The surface this antibody covers is made of short helices, a long loop and a stretch of strand, with aromatic side chains scattered among a few charged ones. It belongs to a Bacillaceae protein of the endonuclease/exonuclease/phosphatase family, and the sequence used may be just one domain of it. Every structure described here comes from computation, and every effect on binding is a prediction rather than a measurement.

The target sequence: MNNFAKKNVNNKAVILGDYNTGLSEDAQGVPFYGMEFMRNLLDLGWIDTWRYTHGNFSGYSWYSTKGNGFRIDHVFASPILYEVILESYFSHQERMSKISDHSVLIVELAI

The starting antibody Fv, with its heavy and light variable domains: VH: EVQLQQSGTVLARPGASVKMSCEASGYTFGDDILHWVKQRPGQGLEWIGAIDLENGDTSYIQKFKGKAKLTAVTSTTSVYMELSSLTNEDSAVYYCTLRLPPGSLYYWGQGTLVTVSA VL: EIVLTQSPVTLSVTPGDSVSLSCRASRDIFKNLHWFQQTSHESPRLLIKYASHSASGIPSRFSGSGSGTDFTLSINSVETEDFGMYFCQQRYDTPYTFGGGTKLEIK

A model of the two together, with the target as the first chain:
């Protein structure tokens, strides 16, 4: 992950998936292990597409058995893609219907 | 097809409180944030605050912290704004507005007129 | 909080004229600036999202440009239905502030 991020930061690229981590604002309750990984991506200039479209609001892709929400599914876009990010949002239907225990992150780019 | 229906005109005295509503129809829950906007007669738009329709998180402009209170009933797609300690400066039209990411459409309610007079 | 300054405050034009409206942000908001139109006594409607992308159903005479701190809404060949108020809004960071507005009126 880090090697790909460093290699591709100046290219048109996205990094997507379930990272099992986030920043402190992405968790209710217990802080994440591995928040440093997310900080490193941001420090390299990668854009958290959901955060860009939602400001300082909270949103969660997964919930613990105690009902605490966590945003652990992310799409990062390389800096050159900044101009084309239109939407980044969760579809919760898949989690609520139990097809998945995670919500689906959908990103719209103007290409 | 999405509609935001707001509650009717309010006449209130200074010092009172008002609670107004915004109900969404033709709308399926997603990762959406509903916003409230104030417009005094002949003046511009003023952002008050917003509420996340999934989790109830709120954000307010400093001027409205402690003045406005946003709540939502996510099971019924109803959102409420309460304004407290009313003054003549609170006389305005108040809009609710919603952005739906698929299609990137913005919806605005018809507005709720609040008139505060002694 | 981020301040948006719109200019001019009022534009008086004849239908068929082309105009440009300015919105300037107090800090870098990248392209997270959106334009709204409010005609007559009705609710505002979205014209342009993310500085330059037309909202669905908006006439092609409306276009937007800019990034960072300086943004422009352009209307080519103003029509009688276009007279009214125009507001910019930033959604980069809360509070999601509006500009003061530009009134487009018939000369």
């Amino acid at each position: 992950m880090n090697n790909f991020a460093k290699k591709n930061v100046n290219n048109k690229a996205v990094i997507l998936g379930d990272y099992n981590t986030g920043l402190s604002e992405d968790a209710q309750g217990v802080p994440f292990y591995g928040m440093e990984f997310m900080r490193n991506l941001l420090d390299l200039g990668w854009i958290d597409t959901w955060r860009y479209t939602h400001g300082n609001f909270s949103g969660y892709s997964w919930y613990s058995t105690k009902g605490n929400g966590f945003r652990i599914d992310h799409v990062f876009a390389s800096p050159i893609l900044y101009e084309v990010i239109l939407e980044s949002y969760f579809s919760h239907q898949e989690r609520m219907s139990k097809i998945s225990d995670h919500s689906v992150l959908i990103v719209e780019l103007a290409i | 097809e999405v509609q935001l229906q707001q509650s009717g005109t309010v006449l209130a005295r200074p010092g009172a409180s008002v609670k107004m509503s915004c109900e969404a129809s033709g709308y399926t829950f997603g990762d959406d944030i509903l916003h409230w906007v104030k417009q005094r007669p002949g003046q511009g738009l003023e952002w008050i605050g917003a509420i996340d329709l999934e989790n109830g998180d709120t954000s307010y402009i400093q001027k409205f912290k402690g003045k406005a209170k946003l709540t939502a009933v996510t099971s019924t797609t109803s959102v409420y704004m309460e304004l407290s300690s009313l003054t003549n400066e609170d006389s305005a039209v108040y809009y609710c507005t919603l952005r739906l990411p698929p299609g990137s459409l913005y919806y605005w309610g018809q507005g709720t007129l609040v008139t505060v007079s002694a | 909080e981020i301040v948006l300054t719109q200019s001019p405050v009022t534009l008086s034009v004849t239908p068929g004229d082309s105009v440009s409206l300015s919105c300037r942000a107090s800090r870098d908001i990248f392209k997270n600036l959106h334009w709204f139109q409010q005609t007559s006594h009705e609710s505002p409607r979205l014209l342009i999202k993310y500085a330059s992308h037309s909202a669905s159903g908006i006439p092609s005479r409306f276009s937007g440009s800019g990034s960072g701190t300086d943004f422009t809404l352009s209307i080519n060949s103003v029509e009688t239905e276009d007279f009214g108020m125009y507001f910019c809004q930033q959604r980069y960071d809360t509070p999601y502030t509006f500009g003061g507005g530009t009134k487009l009126e018939i000369k």

Residues are numbered sequentially along each chain, without an antibody numbering scheme. At the start, the heavy chain lies over the target's His54, Phe57 and Tyr89 and forms salt bridges with its Glu87 and Arg95. The light chain reaches the target's Tyr52, Tyr82, Glu83 and Leu86, and also touches Phe57. Each mutant is built on and compared with the reference, meaning the best design so far.

What happens when heavy P101G removes a proline ring from CDR-H3? The mutant ranks lower than the starting design. Heavy Pro101 rests against Glu87 and Tyr89 on the target's strand, whereas the glycine version has no reliably modelled pose. Glycine offers no side chain to pack and makes a loop more flexible, and either could be the cost.

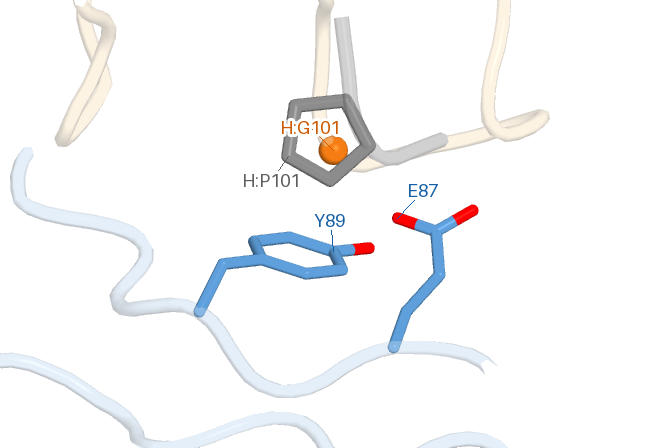
Heavy P101G beside the target's Glu87 and Tyr89, with the old side chain in gray, the new one in orange and target residues in blue. Dashes in these pictures mark polar contacts in a single prediction; the text counts only contacts that most of the models share.

How does the conservative pair heavy I33L+E54D fare? It scores about level with the reference, which stays in place. In CDR-H1, heavy Leu33 lies against the target's Phe57 as the isoleucine does. In CDR-H2, heavy Asp54 keeps the glutamate's salt bridge to the target's Arg95 and its contact with His92, to which it adds a hydrogen bond. A hydrophobe remains a hydrophobe and an acid remains an acid, which may be why so little changes.

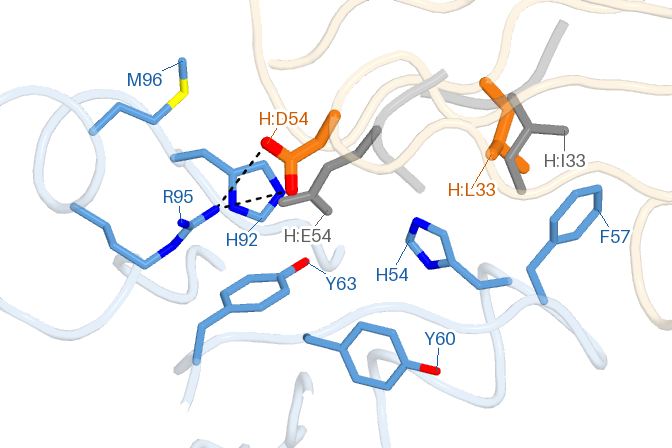
Heavy I33L+E54D with nearby target residues, including Phe57, His92 and Arg95.

What about heavy P101T together with light F30V? The calculation disfavors this mutant. In the reference, heavy Pro101 meets the target's Glu87 and Tyr89, and light Phe30 in CDR-L1 meets its Tyr82. Both rings give way to small branched side chains, and the model cannot place the resulting antibody with confidence. Lost packing is a plausible cause, but the blame cannot be divided between the substitutions.

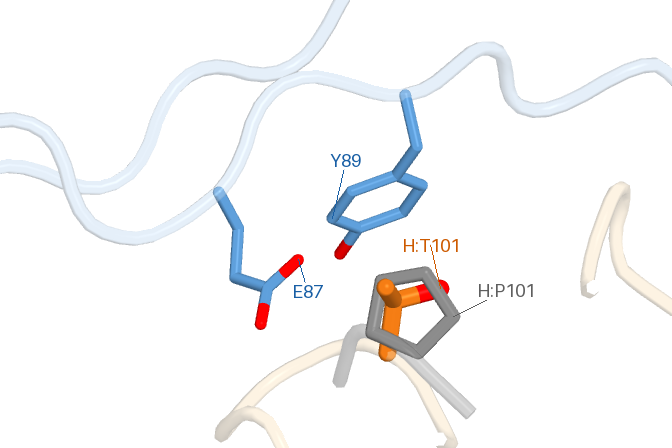
Heavy P101T next to the target's Glu87 and Tyr89.

What does heavy D52Y do in CDR-H2? It comes out ahead in the prediction and becomes the reference. Heavy Asp52 only grazes the target's Phe57 and Ser58, while the tyrosine lies along Phe57, Ser58 and Gly59. Other contacts appear too: heavy Ile33 with the target's His54, heavy Asp57 with its Phe57, and light Tyr92 with its Tyr52. A broad ring seems to suit this loop, covering surface that a short, charged side chain leaves unused.

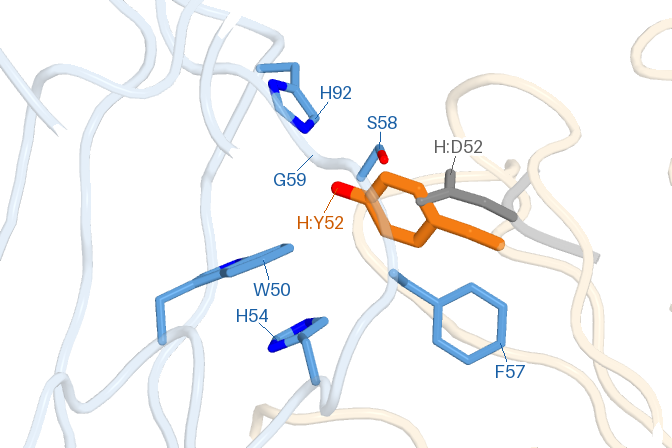
Heavy D52Y and the surrounding target residues, including Phe57, Ser58 and Gly59.

How does the same CDR respond to heavy N55E+S59A? The mutant scores below the new reference. Heavy Asn55 hydrogen-bonds to the backbone of the target's Ser58, whereas the longer glutamate contacts Tyr60 and bonds to Tyr63 instead. Heavy Ala59 touches the target's Phe57 as the serine does, but heavy Ala50 loses contact with that ring. The new contacts may not repay the weaker hold on the target's loop, though neither substitution is tested alone.

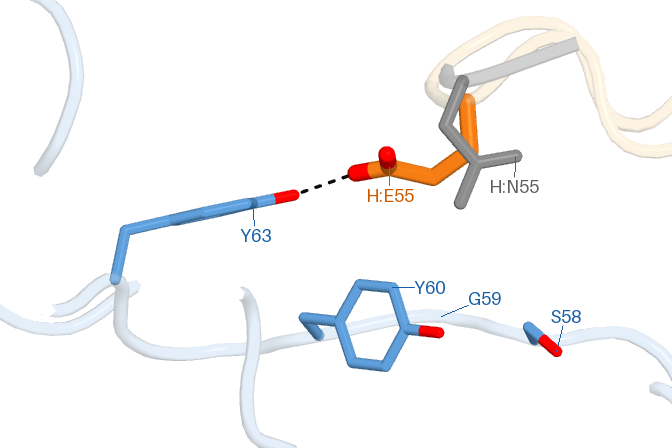
Heavy N55E near the target's Ser58, Gly59, Tyr60 and Tyr63.

What follows from light N32D, which swaps an amide for an acid in CDR-L1? By the model, this mutant is less likely to bind. Light Asn32 packs against the target's Tyr52 and hydrogen-bonds to it, including to its backbone. The aspartate merely brushes the target's Tyr52 and Tyr82. Also lost are the bond from the backbone of light Lys31 to the target's Tyr52 and the distant salt bridge between heavy Glu54 and its Arg95. Asparagine's side chain can donate a hydrogen bond and aspartate's cannot, which probably matters more here than their similar shapes.

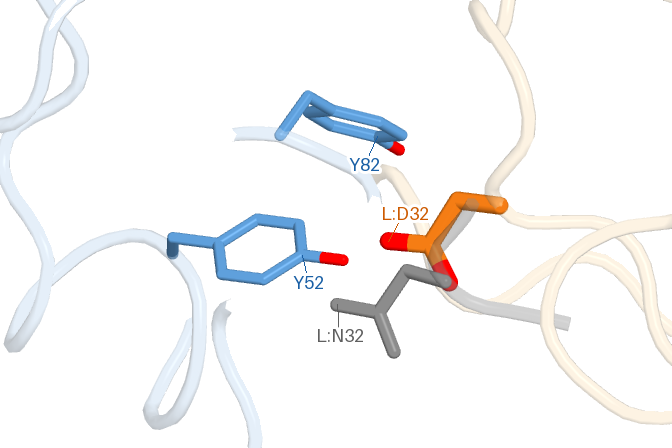
Light N32D beside the target's Tyr52 and Tyr82.

Back in CDR-H3, what is the effect of heavy P101Y? The mutant ranks higher and takes over as the reference. The tyrosine keeps the proline's contacts with the target's Glu87 and Tyr89 and extends to its His54. Nearby polar contacts shift: heavy Arg99 and heavy Ser104 give up their bonds to the target's Glu87, the backbone of heavy Gly103 gains one, and the serine turns to the backbone of the target's Leu86. Taken with the glycine and threonine mutants, this suggests that the position rewards a ring with surface to pack, and that proline's rigidity is not essential.

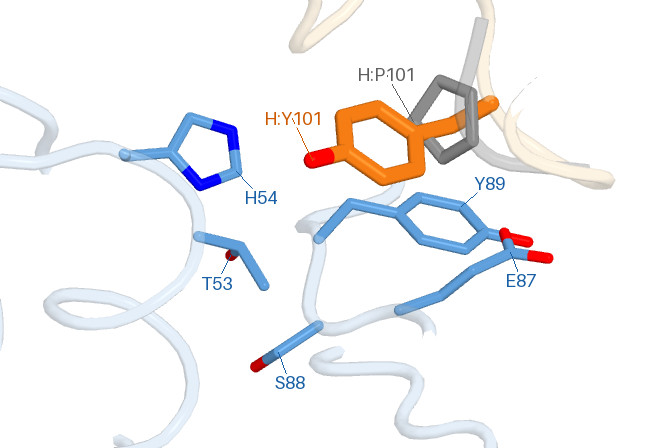
Heavy P101Y among target residues including His54, Glu87 and Tyr89.

Further along that loop, how does heavy S104L compare? It falls behind in the prediction. Leucine lies against the target's Leu86 and Glu87, but it cannot reproduce the hydrogen bond from heavy Ser104 to the backbone of Leu86. A small hydroxyl group appears to serve this strand better than extra hydrophobic bulk next to a charged residue.

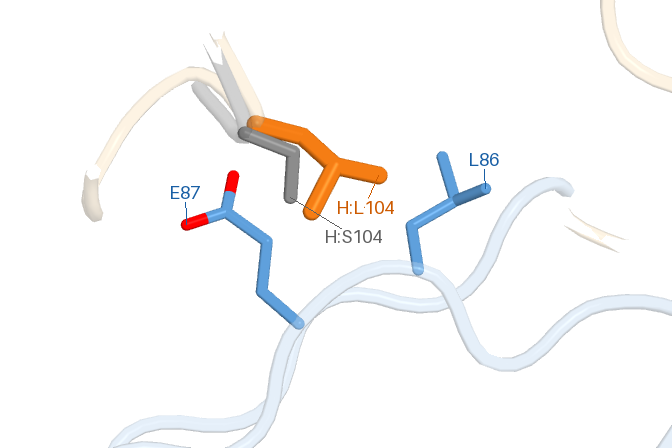
Heavy S104L beside the target's Leu86 and Glu87.

What if heavy D31E+S59I enlarges one side chain in CDR-H1 and another in CDR-H2? This mutant ranks far lower, and its pose is too uncertain to read contacts from. In the reference, heavy Asp31 hydrogen-bonds to the target's Trp50, His54 and His92 and the backbone of Phe90, while also packing against Tyr89. Heavy Ser59 touches the target's Phe57. An extra methylene could push the acid out of its close-fitting network, or isoleucine could crowd the phenylalanine, and the pair cannot tell us which.

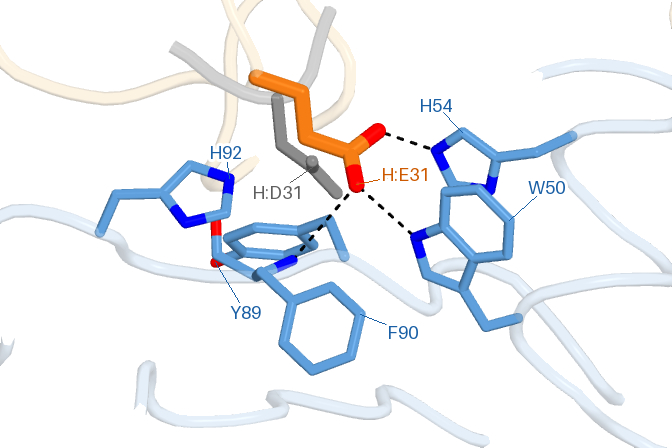
Heavy D31E with the target's Trp50, His54, Tyr89, Phe90 and His92.

How do the neighboring substitutions light F30L+K31Y affect the design? The calculation favors them, and both are carried forward in the reference. Light Leu30 retains the phenylalanine's contact with the target's Tyr82 and adds one with its Tyr52. Light Tyr31, like the lysine, packs against the target's Tyr82 and Glu83 and bonds through its own backbone to the target's Tyr52. Light Ser52 gains a hydrogen bond to the target's Glu83, and the backbone of heavy Ser104 gains one to its Glu87. CDR-L1 may now fit the two target tyrosines more snugly, but the credit belongs to the pair.

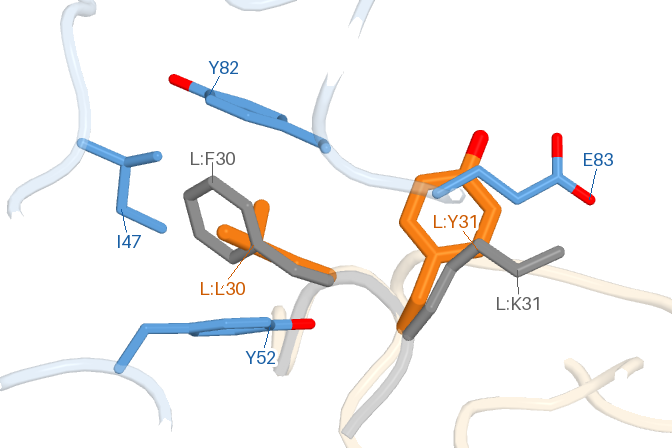
Light F30L+K31Y near the target's Ile47, Tyr52, Tyr82 and Glu83.

What comes of exchanging one ring for another with light Y96H in CDR-L3? The mutant scores far below the reference. Light Tyr96 packs against the target's Phe57, while the histidine makes no lasting contact with the target. Heavy Ala50 now touches Phe57, evidently without making up the difference. Histidine is probably too small and polar to partner this hydrophobic ring.

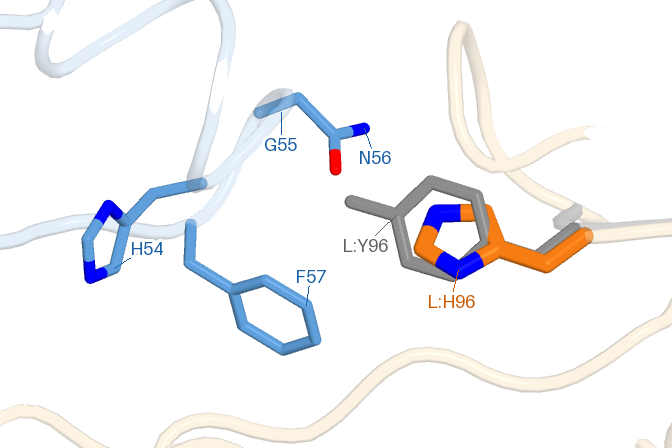
Light Y96H by the target's His54, Gly55, Asn56 and Phe57.

And heavy I33N, which puts an amide near the same phenylalanine? By the model, it is much less likely to bind. Heavy Ile33 lies against both His54 and Phe57 of the target. Asparagine keeps the Phe57 contact and bonds to the backbone of the target's Ser58, but loses His54. Although a few contacts form elsewhere, heavy Asp31 loses hydrogen bonds to the target's His54 and His92, and heavy Tyr52 parts from its Trp50. Since leucine was tolerated in an earlier pair, the likely requirement is a hydrophobic side chain, which may also help hold its neighbors in position.

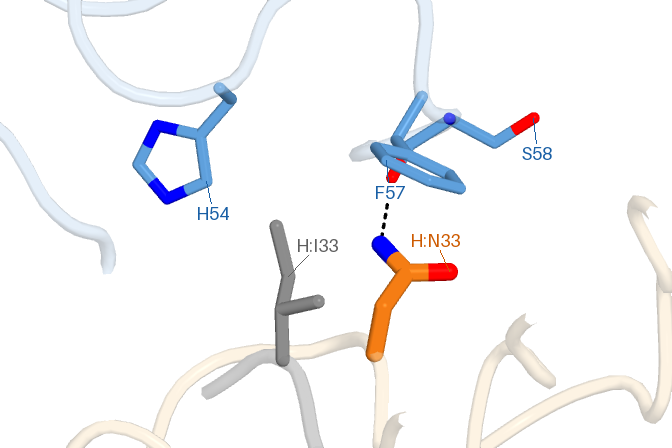
Heavy I33N next to the target's His54, Phe57 and Ser58.

Where does light R91L+Y92F land? It ranks about the same as the reference and is not kept. In CDR-L3, light residue 91 only skims the target's Tyr52, whether it is arginine or leucine. Light Phe92 packs against that target residue just as the tyrosine does. Neither the charge nor the hydroxyl seems to contribute much.

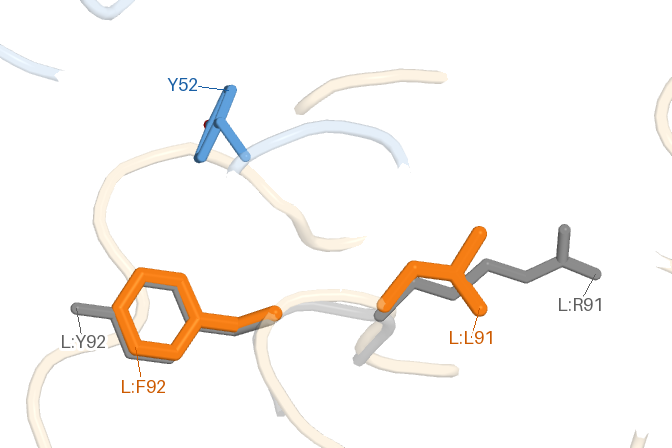
Light R91L+Y92F beside the target's Tyr52.

What happens when heavy P102S replaces the remaining proline of CDR-H3? The prediction is essentially unchanged, and so is the reference. Serine touches the target's Tyr89 as the proline does. Around it, contacts are traded: heavy Arg99 regains its salt bridge to the target's Glu87, while heavy Tyr101 and heavy Gly103 lose their contacts with that residue. These gains and losses may roughly cancel.

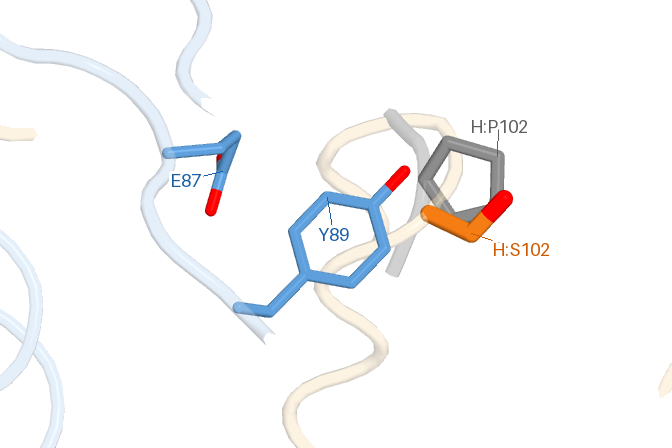
Heavy P102S near the target's Glu87 and Tyr89.

How does light Y96F, which removes only a hydroxyl, compare? It comes out about even, so the reference keeps its tyrosine. The phenylalanine still packs against the target's Phe57 and also touches its Gly55. Set beside the histidine mutant, this suggests that the six-membered hydrophobic ring does the work and the hydroxyl is dispensable.

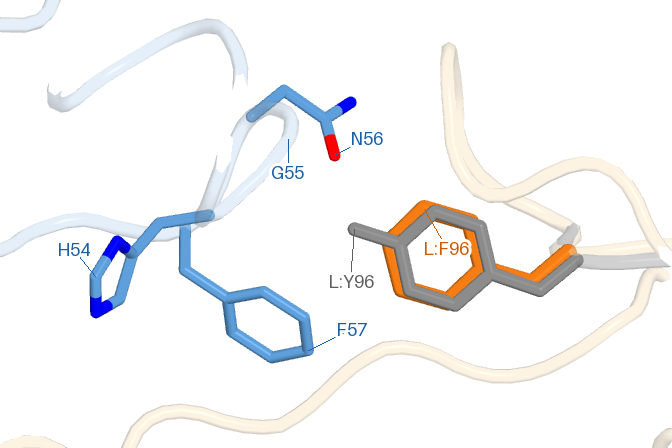
Light Y96F with the target's His54, Gly55, Asn56 and Phe57.

What does reversing a charge with heavy E54K do? The calculation strongly disfavors it. Lysine still touches the target's His92, but it brings a positive charge close to the target's Arg95, where heavy Glu54 forms a salt bridge. Heavy Arg99 also loses a hydrogen bond to the backbone of the target's Thr53. Attraction turning into repulsion is the likely cause, consistent with the tolerance of aspartate in an earlier pair.

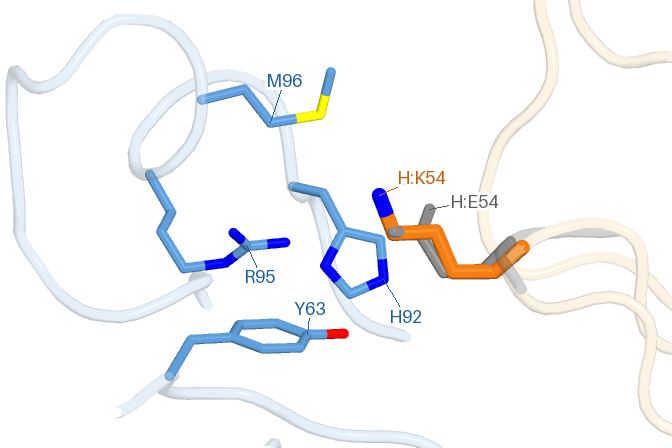
Heavy E54K near the target's Tyr63, His92, Arg95 and Met96.

The best design overall carries heavy D52Y+P101Y and light F30L+K31Y. It ranks far higher than the start, and its interface is predicted with confidence.

Its sequence: VH: EVQLQQSGTVLARPGASVKMSCEASGYTFGDDILHWVKQRPGQGLEWIGAIYLENGDTSYIQKFKGKAKLTAVTSTTSVYMELSSLTNEDSAVYYCTLRLYPGSLYYWGQGTLVTVSA VL: EIVLTQSPVTLSVTPGDSVSLSCRASRDILYNLHWFQQTSHESPRLLIKYASHSASGIPSRFSGSGSGTDFTLSINSVETEDFGMYFCQQRYDTPYTFGGGTKLEIK

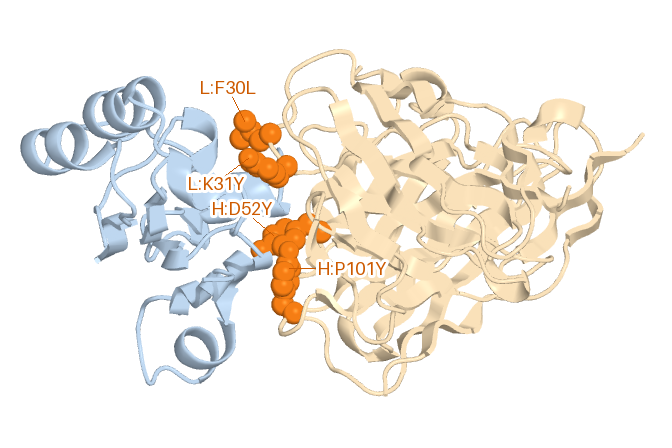
The whole final complex, with the target in pale blue, the binder in pale orange and the side chains that differ from the start as orange spheres.

For this target, the predictions favor a binder that covers exposed rings with hydrophobic and aromatic side chains. Around the target's Phe57, that means tyrosine at heavy 52, isoleucine or probably leucine at heavy 33, and tyrosine or phenylalanine at light 96. Tyrosine at heavy 101 spans the target's His54, Glu87 and Tyr89, and leucine at light 30 with tyrosine at light 31 suits its Tyr52 and Tyr82.

Among the polar contacts, the predictions favor an acid at heavy 54 facing the target's Arg95, and asparagine at light 32 and serine at heavy 104 to bond with the target's backbone. Heavy Asp31, Asn55 and Ser59 are best left alone, although the evidence comes only from paired substitutions. Heavy 102 and light 91 and 92 appear to allow some freedom. The calculation disfavors small side chains at heavy 101, polar replacements for the hydrophobic partners of the target's Phe57, the loss of hydrogen bonds to its backbone, and a positive charge beside its Arg95.